The target is an RNA-binding protein from Bacteroidota. Its site combines helical residues (Asp28, Asp29, Thr32, Leu33, Val36, Tyr37, Ala74, Leu75), a stretch of strand (Ser78, Leu79, Leu80) and loop residues (Asn24, Ile25, Ile26, Asp81). The surface is largely nonpolar, with several acidic side chains alongside. No binding has been measured: every structure and outcome here comes from a computational prediction.

Target sequence: MYYYVLSDSVIVTMNILVSNLSANIIADDLVTLFSVYGSVSFAAIVRDKKSGRSKGRAFLEMPHDAQGEQAILALNHSLLDGMEMLVQEIIYKPGEFNN

Starting binder, a nanobody of 125 residues: EVQLLESGGGLVQPGGSLRLSCAASGRTSLIYATGWFRQAPGKGREFVATIVWSDGSTYYGDSVKGRFTISRDNSKNTAYLQMNSLRAEDTAVYYCAASLIHMSTMSDEKVYVYWGQGTQVTVSS

This is the structural model for those sequences.
Amino acid sequence: MYYYVLSDSVIVTMNILVSNLSANIIADDLVTLFSVYGSVSFAAIVRDKKSGRSKGRAFLEMPHDAQGEQAILALNHSLLDGMEMLVQEIIYKPGEFNN
Amino acid sequence: EVQLLESGGGLVQPGGSLRLSCAASGRTSLIYATGWFRQAPGKGREFVATIVWSDGSTYYGDSVKGRFTISRDNSKNTAYLQMNSLRAEDTAVYYCAASLIHMSTMSDEKVYVYWGQGTQVTVSS
């Protein structure tokens, strides 16, 4: 059976840290932005457990590393809600997002 | 989420004018720029114009410079496209689009993450 070989992609998940985010930004805003470049399998804002306030950081996973590379190239240093968003690849998912 | 609602399309004679409106609702405070793209049958989307909400900076596609003017009313969260000296080649579906970010090329459709439903503009005798 030959028809599945031609288009298989290797999934190489890219872990992405986003920082310097306005407190107004929610995870859905980031999913919307990053989805232009490909599939987003996880997105979460770092929040203080007691107050629920954003810490200005977020974590995303993109299951296709080439799409993640394009997203970083396009979005790093872009202005989002008046703040320069910083976007970088990280090696591990931070422990605060493993729950 | 941001929702965009277009209005003002229709049928017009060559040399005539139309004004399109794009009203934004929802999380509108995050909008960086609102613009217009158009798509004629059998063609890809073409950049028409965009306006940055904060400072009023404007960008125009080469095919519409001098004939179209984009403007905004931030109190109504609305952008306007005044289309003058219309030609048959301006016939297209016009889409309003909104960006949350600034990028080096505001004419790239990937910059825009929210899109309206489109409004038909037909320029015909």
């Amino acid at each position: 059976m030959y028809y599945y070989v031609l288009s298989d992609s290797v999934i190489v998940t890219m872990n992405i840290l986003v920082s310097n985010l306005s407190a107004n930004i929610i995870a859905d805003d980031l999913v919307t932005l990053f989805s232009v470049y490909g599939s987003v399998s996880f997105a979460a804002i770092v929040r203080d457990k007691k107050s629920g306030r954003s810490k200005g950081r977020a974590f995303l996973e993109m299951p296709h590393d080439a799409q993640g590379e394009q997203a970083i190239l396009a979005l790093n240093h872009s202005l989002l809600d008046g703040m320069e968003m910083l976007v970088q690849e990280i090696i591990y998912k931070p422990g605060e997002f493993n729950n | 989420e941001v929702q965009l609602l277009e209005s003002g399309g229709g049928l017009v004679q060559p040399g005539g004018s139309l004004r399109l409106s794009c009203a934004a609702s929802g999380r509108t405070s995050l909008i960086y720029a609102t613009g217009w793209f158009r798509q004629a049958p059998g063609k890809g989307r073409e950049f028409v114009a965009t306006i940055v909400w904060s400072d009023g900076s404007t960008y125009y596609g080469d095919s519409v410079k001098g004939r179209f003017t984009i403007s905004r009313d931030n109190s109504k969260n609305t952008a306007y496209l005044q289309m003058n000296s219309l030609r048959a080649e301006d016939t297209a579906v016009y889409y309003c689009a909104a960006s949350l970010i600034h990028m080096s090329t505001m004419s790239d459709e990937k910059v825009y993450v929210y899109w309206g439903q489109g409004t038909q503009v037909t320029v015909s005798s």

Residues are numbered sequentially along each chain, not by an antibody scheme. In the binder's CDR1 loop, Arg27 forms a salt bridge with target Asp29, hydrogen-bonds to the Asn24 backbone and rests on Ile26, while Leu30 lies against Ile25 and Asp81. In CDR3, Leu100 meets target Leu33, Ile101 covers Leu33 and Ser78 through Leu80, and Met103 touches Ala74. Further along that loop, Lys110 lies on target Val36, Val113 on Thr32 and Leu33, and Tyr114 on Thr32. The binder's framework Glu1 sits near the like charge of target Asp28.

Each design mutates the binder and is compared with the template, the best design up to that point.

Versus the starting template, Val113Ala is predicted to bind worse. Valine fits against target Thr32 and Leu33, whereas alanine only grazes Thr32 and Val36. The binder's Leu100 also loses its hold on Leu33, so trimming one side chain appears to loosen its neighbor's packing too. Valine stays.

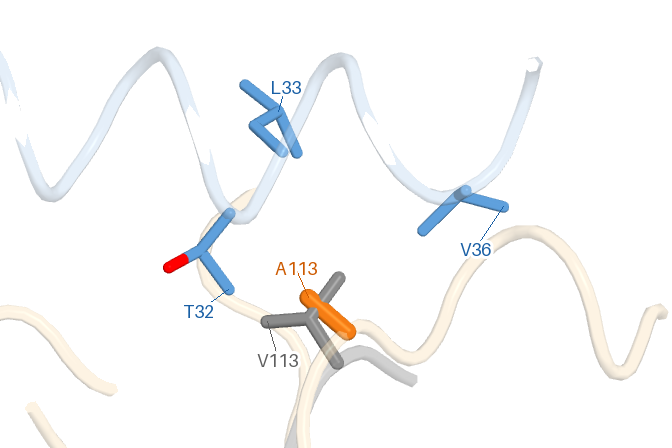
Val113Ala beside target Thr32, Leu33 and Val36, with the old side chain in gray, the new one in orange and target residues in blue. Each close-up shows one of several predicted models, with close polar atoms joined by dashes; the text follows the consensus of the predictions, so the two can differ.

The design carrying Leu100Thr and Ile101Lys is modelled to engage the target far less strongly than the template does. Both original side chains cover target Leu33, and Ile101 extends to the strand. The variant has no reliable docked position. Adding a hydroxyl and a charge over this leucine-rich patch may be too costly, though the two effects cannot be separated.

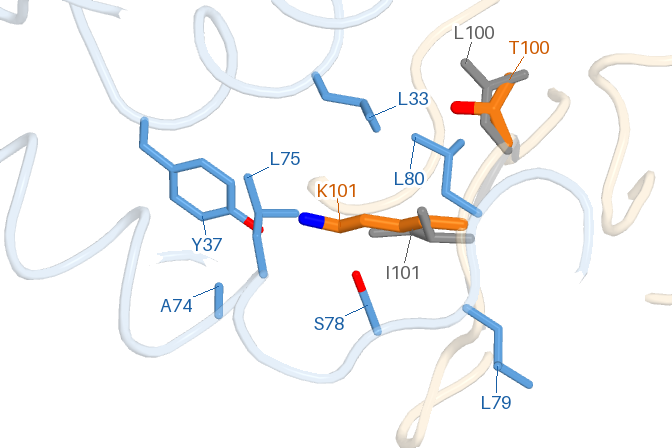
Leu100Thr and Ile101Lys, laid onto the template's pose, near target Leu33, Ser78, Leu79 and Leu80.

Leu30Phe with Val113Ile reads as a large loss for predicted binding. The template sets Leu30 against target Ile25 and Asp81, and Val113 against the helix at Thr32 and Leu33. Both replacements remain hydrophobic but are bigger, and the complex can no longer be placed with confidence. Crowding at either position is a plausible cause.

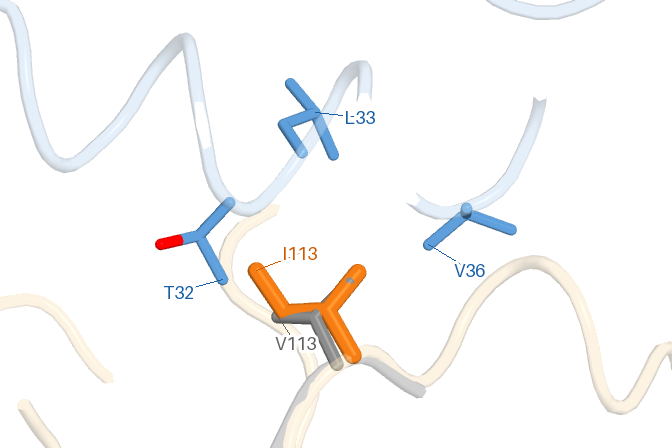
Val113Ile next to target Thr32, Leu33 and Val36.

What Lys110Asp does to computed binding is reduce it sharply. Lysine lies on target Val36, a contact suited to the hydrocarbon part of its long side chain, and with aspartate no dependable complex emerges. This single mutation shows that the position matters. Aspartate probably offers too little nonpolar surface, and it also brings a negative charge toward an acidic site.

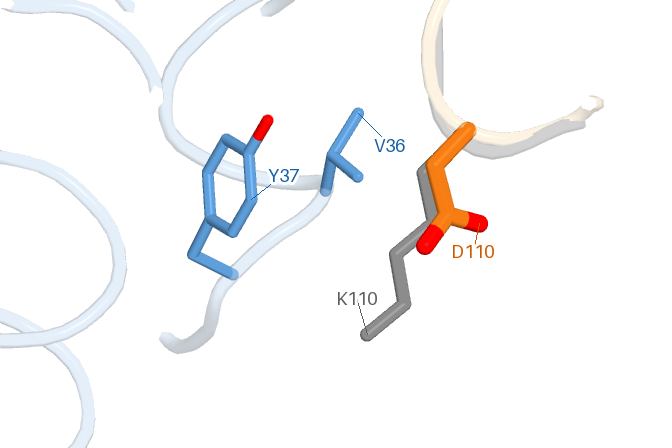
Lys110Asp near target Val36 and Tyr37.

Compared with the template, Ile101Thr plus Met103Arg is expected to bind better. Threonine, branched like isoleucine but smaller, keeps target Leu33, Ser78 and Leu80 and gives up Leu79. The binder's His102 now settles against Ser78 and Leu79. Arginine retains methionine's contact with Ala74 and adds a hydrogen bond to Tyr37, as its long stem and polar tip allow. Either mutation may supply the gain, and both enter the template.

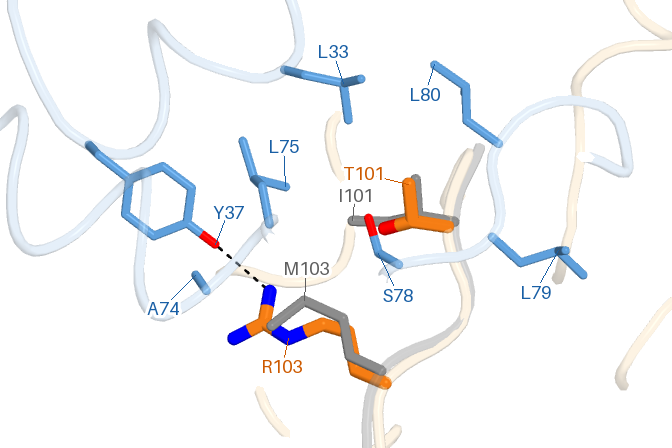
Ile101Thr and Met103Arg among target Leu33, Tyr37, Ala74 and Ser78 through Leu80.

With Leu100Ile and Val113Phe, the binder engages the target much less strongly in the model. In the current template, Leu100 touches target Leu33, and Val113 sits against Thr32, Leu33 and Val36. The variant finds no convincing fit. An aromatic ring may be too large for valine's place on the helix, although the altered branching at position 100 could also contribute.

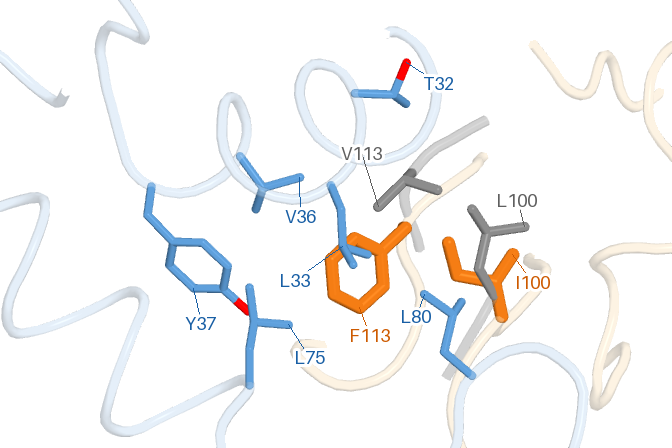
Leu100Ile and Val113Phe with target Thr32, Leu33, Val36 and Leu80.

Leu100Gly together with Tyr114Asp amounts to a severe predicted loss. Glycine removes the side chain that covers target Leu33 and makes the loop more flexible. Aspartate replaces the ring lying on Thr32 with a short, charged group. The binder's placement becomes uncertain, as might follow from stripping nonpolar surface at both positions.

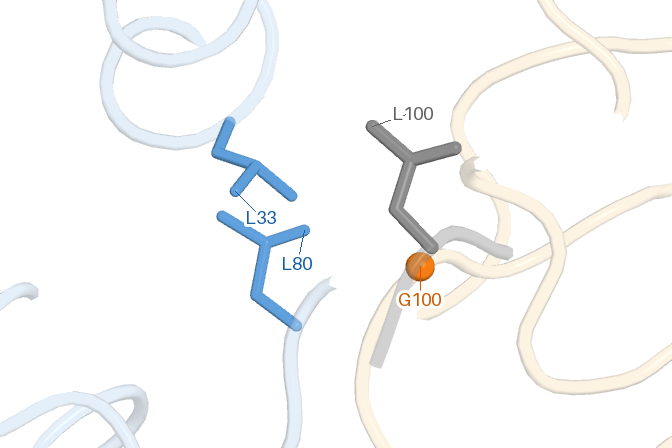
Leu100Gly near target Leu33 and Leu80.

The modelled effect of Leu30Ile with Val113Ile is to weaken binding greatly. Isoleucine shifts the branch point of the side chain that meets target Ile25 and Asp81, and adds a carbon to the one facing Thr32, Leu33 and Val36. No trustworthy arrangement results. Both designs containing Ile113 fare badly, which suggests limited room there, but both also alter Leu30.

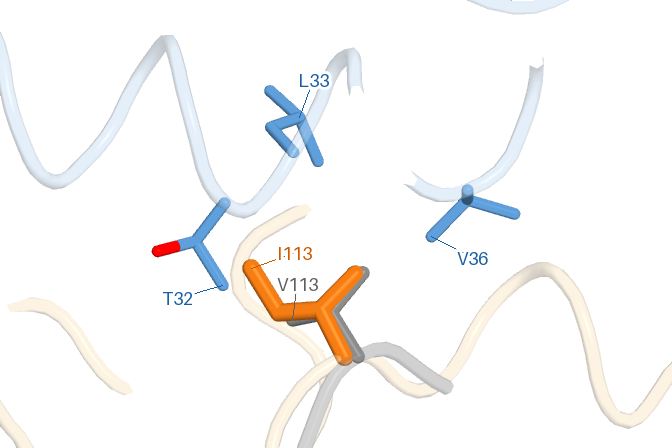
Val113Ile against target Thr32, Leu33 and Val36.

Against the template, Leu30Met with Arg103Lys is predicted to bind worse. Methionine keeps target Asp81 but loses Ile25, the nonpolar partner of leucine. Lysine trades arginine's hydrogen bond to Tyr37 and packing on Ala74 for a hydrogen bond to the Ala74 backbone. The binder's His102 gains a main-chain hydrogen bond with Leu79 while leaving Ser78. Preserving hydrophobicity and charge is evidently not enough when the shapes differ.

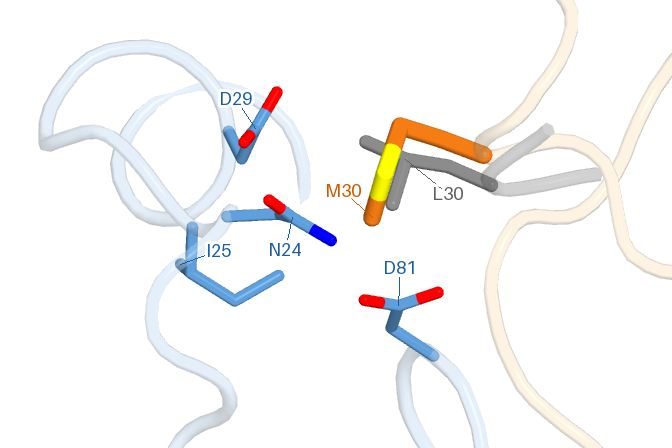
Leu30Met beside target Asn24, Ile25, Asp29 and Asp81.

The Arg103Leu and Val113Met design is computed to hold the target far less firmly than the template. Leucine cannot hydrogen-bond to target Tyr37 and makes no stable contact at all. Methionine still touches Thr32, Leu33 and Val36, but the loop's other contacts shift. The binder's Thr101 leaves Leu33 and Leu80 to hydrogen-bond with Ser78 and the Leu79 backbone, and His102 leaves Ser78. The new polar bonds seem a poor exchange for what is lost.

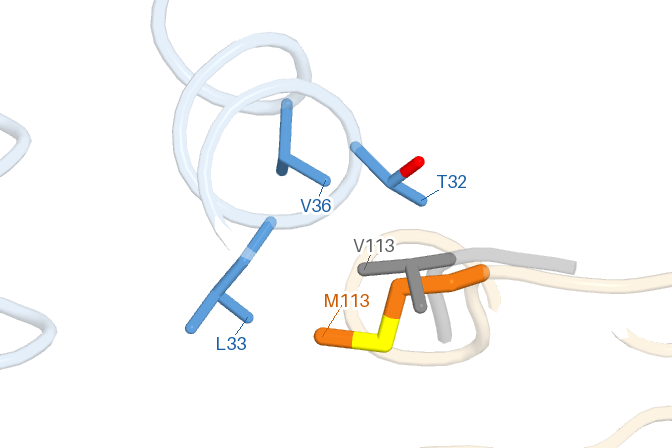
Val113Met with target Thr32, Leu33 and Val36.

By the prediction, Ser29Arg with Leu100Phe is a major loss for binding. The binder's Arg29, like the serine before it, only brushes target Asn24 and Asp81, so its charge finds no firm partner. Phenylalanine gives up Leu33 and merely skims Asp29 and Leu79 through Asp81, suggesting that the ring cannot settle where leucine does. The binder's Leu30 picks up Asp29, while His102 loses Ser78.

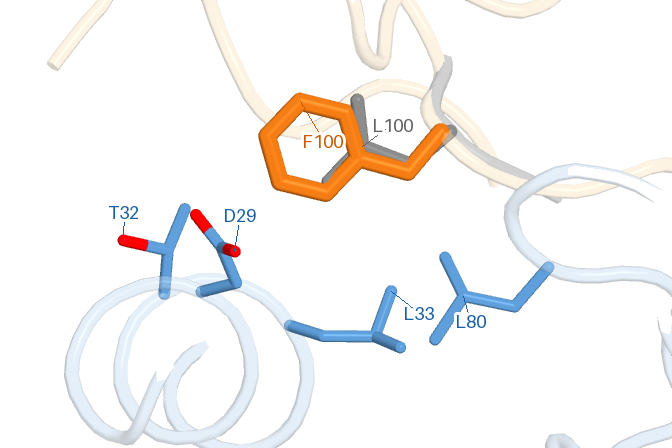
Leu100Phe among target Asp29, Thr32, Leu33 and Leu80.

What Leu100Ile with Val113Ala does to predicted binding is improve it. Isoleucine packs against target Leu80 instead of Leu33, and alanine keeps Thr32 and Leu33 while releasing Val36. The binder's His102 gains a main-chain hydrogen bond with Leu79, and Arg103 takes over the contact with Ser78 from Thr101 and His102. Both mutations join the template.

Alanine alone is unfavorable in the starting design, so its value appears to depend on its neighbors. Ile100 also fares very poorly when paired with Phe113 on the same template, a difference attributable to position 113. A small residue there may let the loop sit closer to the strand.

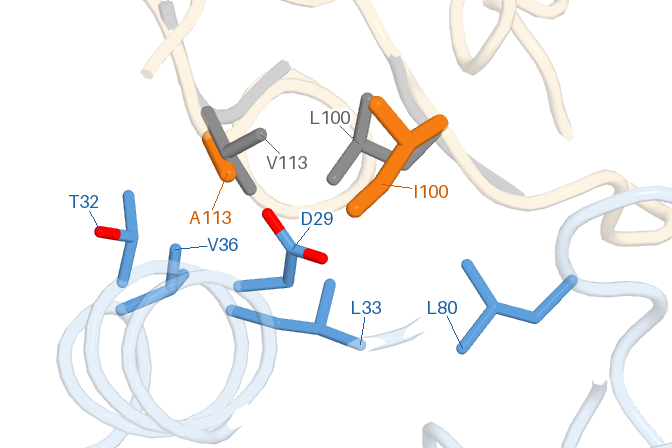
Leu100Ile and Val113Ala near target Thr32, Leu33, Val36 and Leu80.

Relative to this new template, Leu30His with His102Tyr is expected to bind far worse. A polar ring replaces the leucine on target Ile25 and Asp81, and a larger ring replaces the histidine that lies on Leu79 and pairs with its backbone. The model yields no credible docking. Poorer nonpolar contact at position 30 or crowding at 102 could be responsible.

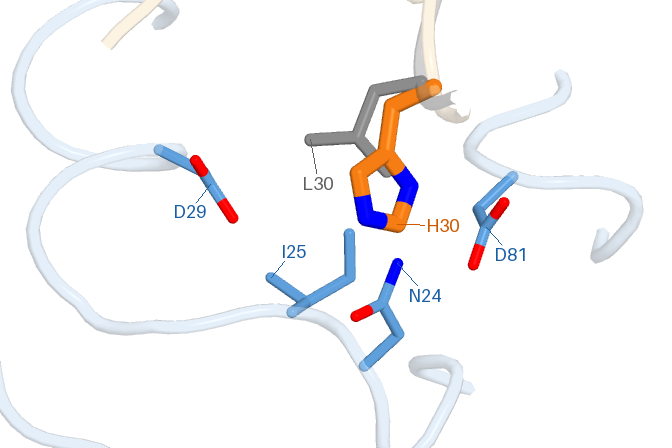
Leu30His, superimposed on the template's pose, near target Asn24, Ile25, Asp29 and Asp81.

The design with Arg103Asn and Tyr114His is modelled to engage the target about as strongly as the template. Asparagine keeps only target Ser78, giving up the hydrogen bonds to Tyr37 and the Ala74 backbone as well as the packing on Ala74. Histidine lies on Thr32 as tyrosine does. Arginine's bonds thus seem dispensable here, unless the histidine compensates. The template is unchanged.

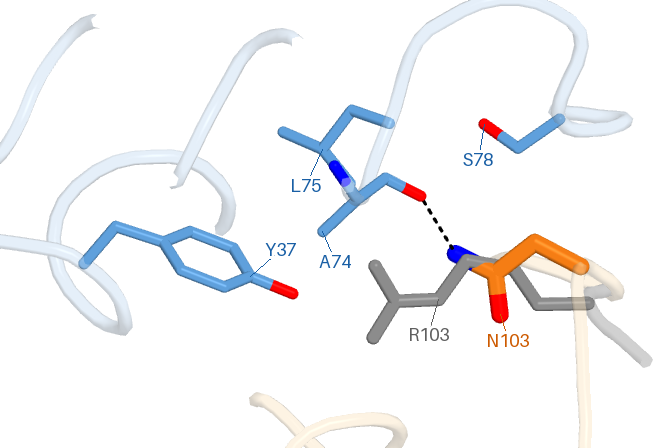
Arg103Asn beside target Tyr37, Ala74, Leu75 and Ser78.

His102Lys, on its own, is a gain for computed binding. Lysine keeps both the main-chain hydrogen bond and the packing with target Leu79, while the binder's Arg103 loses Ser78 and its bond to the Ala74 backbone. The contacts do not explain the improvement, although added positive charge may suit an acidic target. Lys102 is carried forward.

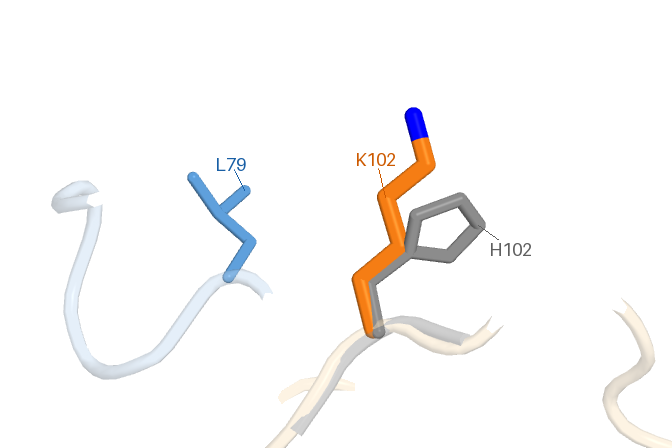
His102Lys at target Leu79.

The predicted effect of Arg103Lys with Ala113Val is to reduce binding steeply. Lysine again bonds to the target's Ala74 backbone in place of Tyr37, and valine adds Leu33 to alanine's contact with Thr32. The binder's Leu30, Ile100 and Thr101 also gain contacts, with Asp29, Leu33 and Ser78 respectively. More contact does not ensure a better fit, and it is unclear which mutation does the harm.

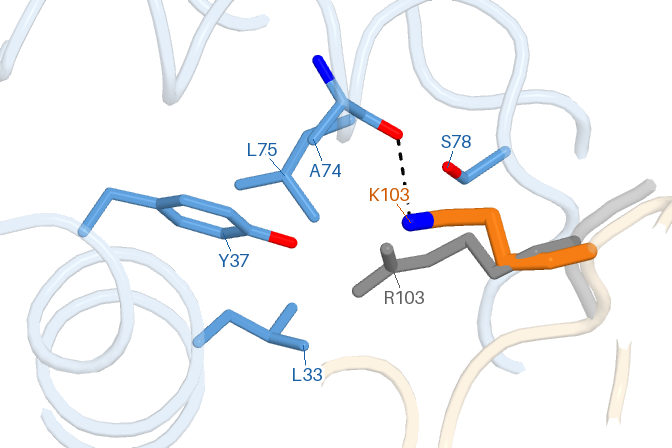
Arg103Lys near target Leu33, Tyr37, Ala74, Leu75 and Ser78.

Versus the template, Lys102Ala with Tyr114Met is predicted to bind worse. Alanine preserves the packing and main-chain bond with target Leu79, and methionine still meets Thr32. The binder's Leu30 even gains Asp29, and Ile100 gains Leu33. With the contacts offering no explanation, the missing charge at 102 or the missing ring at 114 are the likely causes.

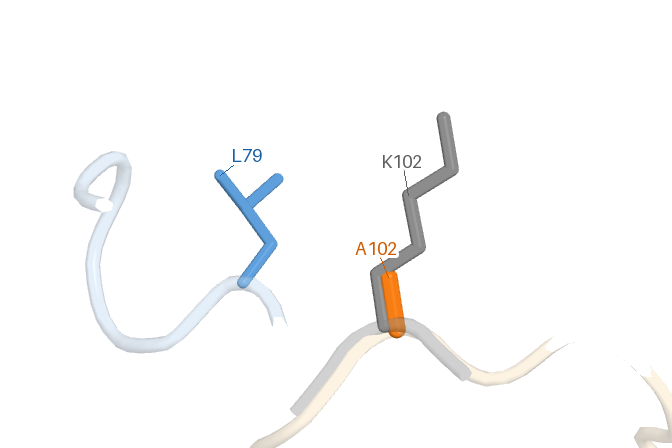
Lys102Ala alongside target Leu79.

The best design overall carries Leu100Ile, Ile101Thr, His102Lys, Met103Arg and Val113Ala, all in CDR3. Its interface is modelled with confidence, and it is predicted to bind far better than the starting nanobody.

Final sequence: EVQLLESGGGLVQPGGSLRLSCAASGRTSLIYATGWFRQAPGKGREFVATIVWSDGSTYYGDSVKGRFTISRDNSKNTAYLQMNSLRAEDTAVYYCAASITKRSTMSDEKVYAYWGQGTQVTVSS

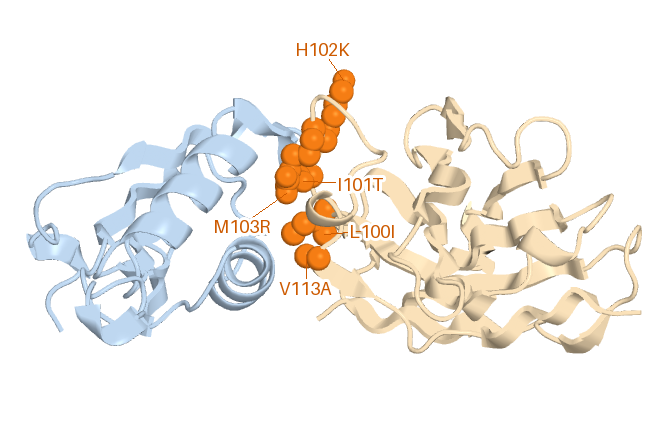
The final complex, with the target in pale blue, the binder in pale orange and the side chains that differ from the start as orange spheres.

For this target, the predictions favor compact side chains over the central nonpolar patch: binder Ile100 on target Leu80, Thr101 on Leu33 and Leu80, and, in that company, Ala113 on Thr32. Around them they favor long, basic residues, with Lys102 on Leu79, Arg103 reaching Tyr37 and Lys110 on Val36. Position 114 keeps a ring against Thr32, and His114 paired with Asn103 does about as well as tyrosine with arginine. In CDR1, Leu30 on Ile25 and Asp81 is best retained, since every design that replaces it fares worse. Arg27 keeps its salt bridge to Asp29 but is never varied.

The clearest things to avoid are aspartate at 110 and an aromatic ring at 113. Other side chains larger than valine at 113, glycine, threonine or phenylalanine at 100, lysine at 101, lysine or leucine at 103, and aspartate at 114 also look unfavorable, though each is seen only alongside another mutation. Positions 100 and 113 are best chosen together, because both face the same part of the target and the predicted value of a residue there shifts with its surroundings.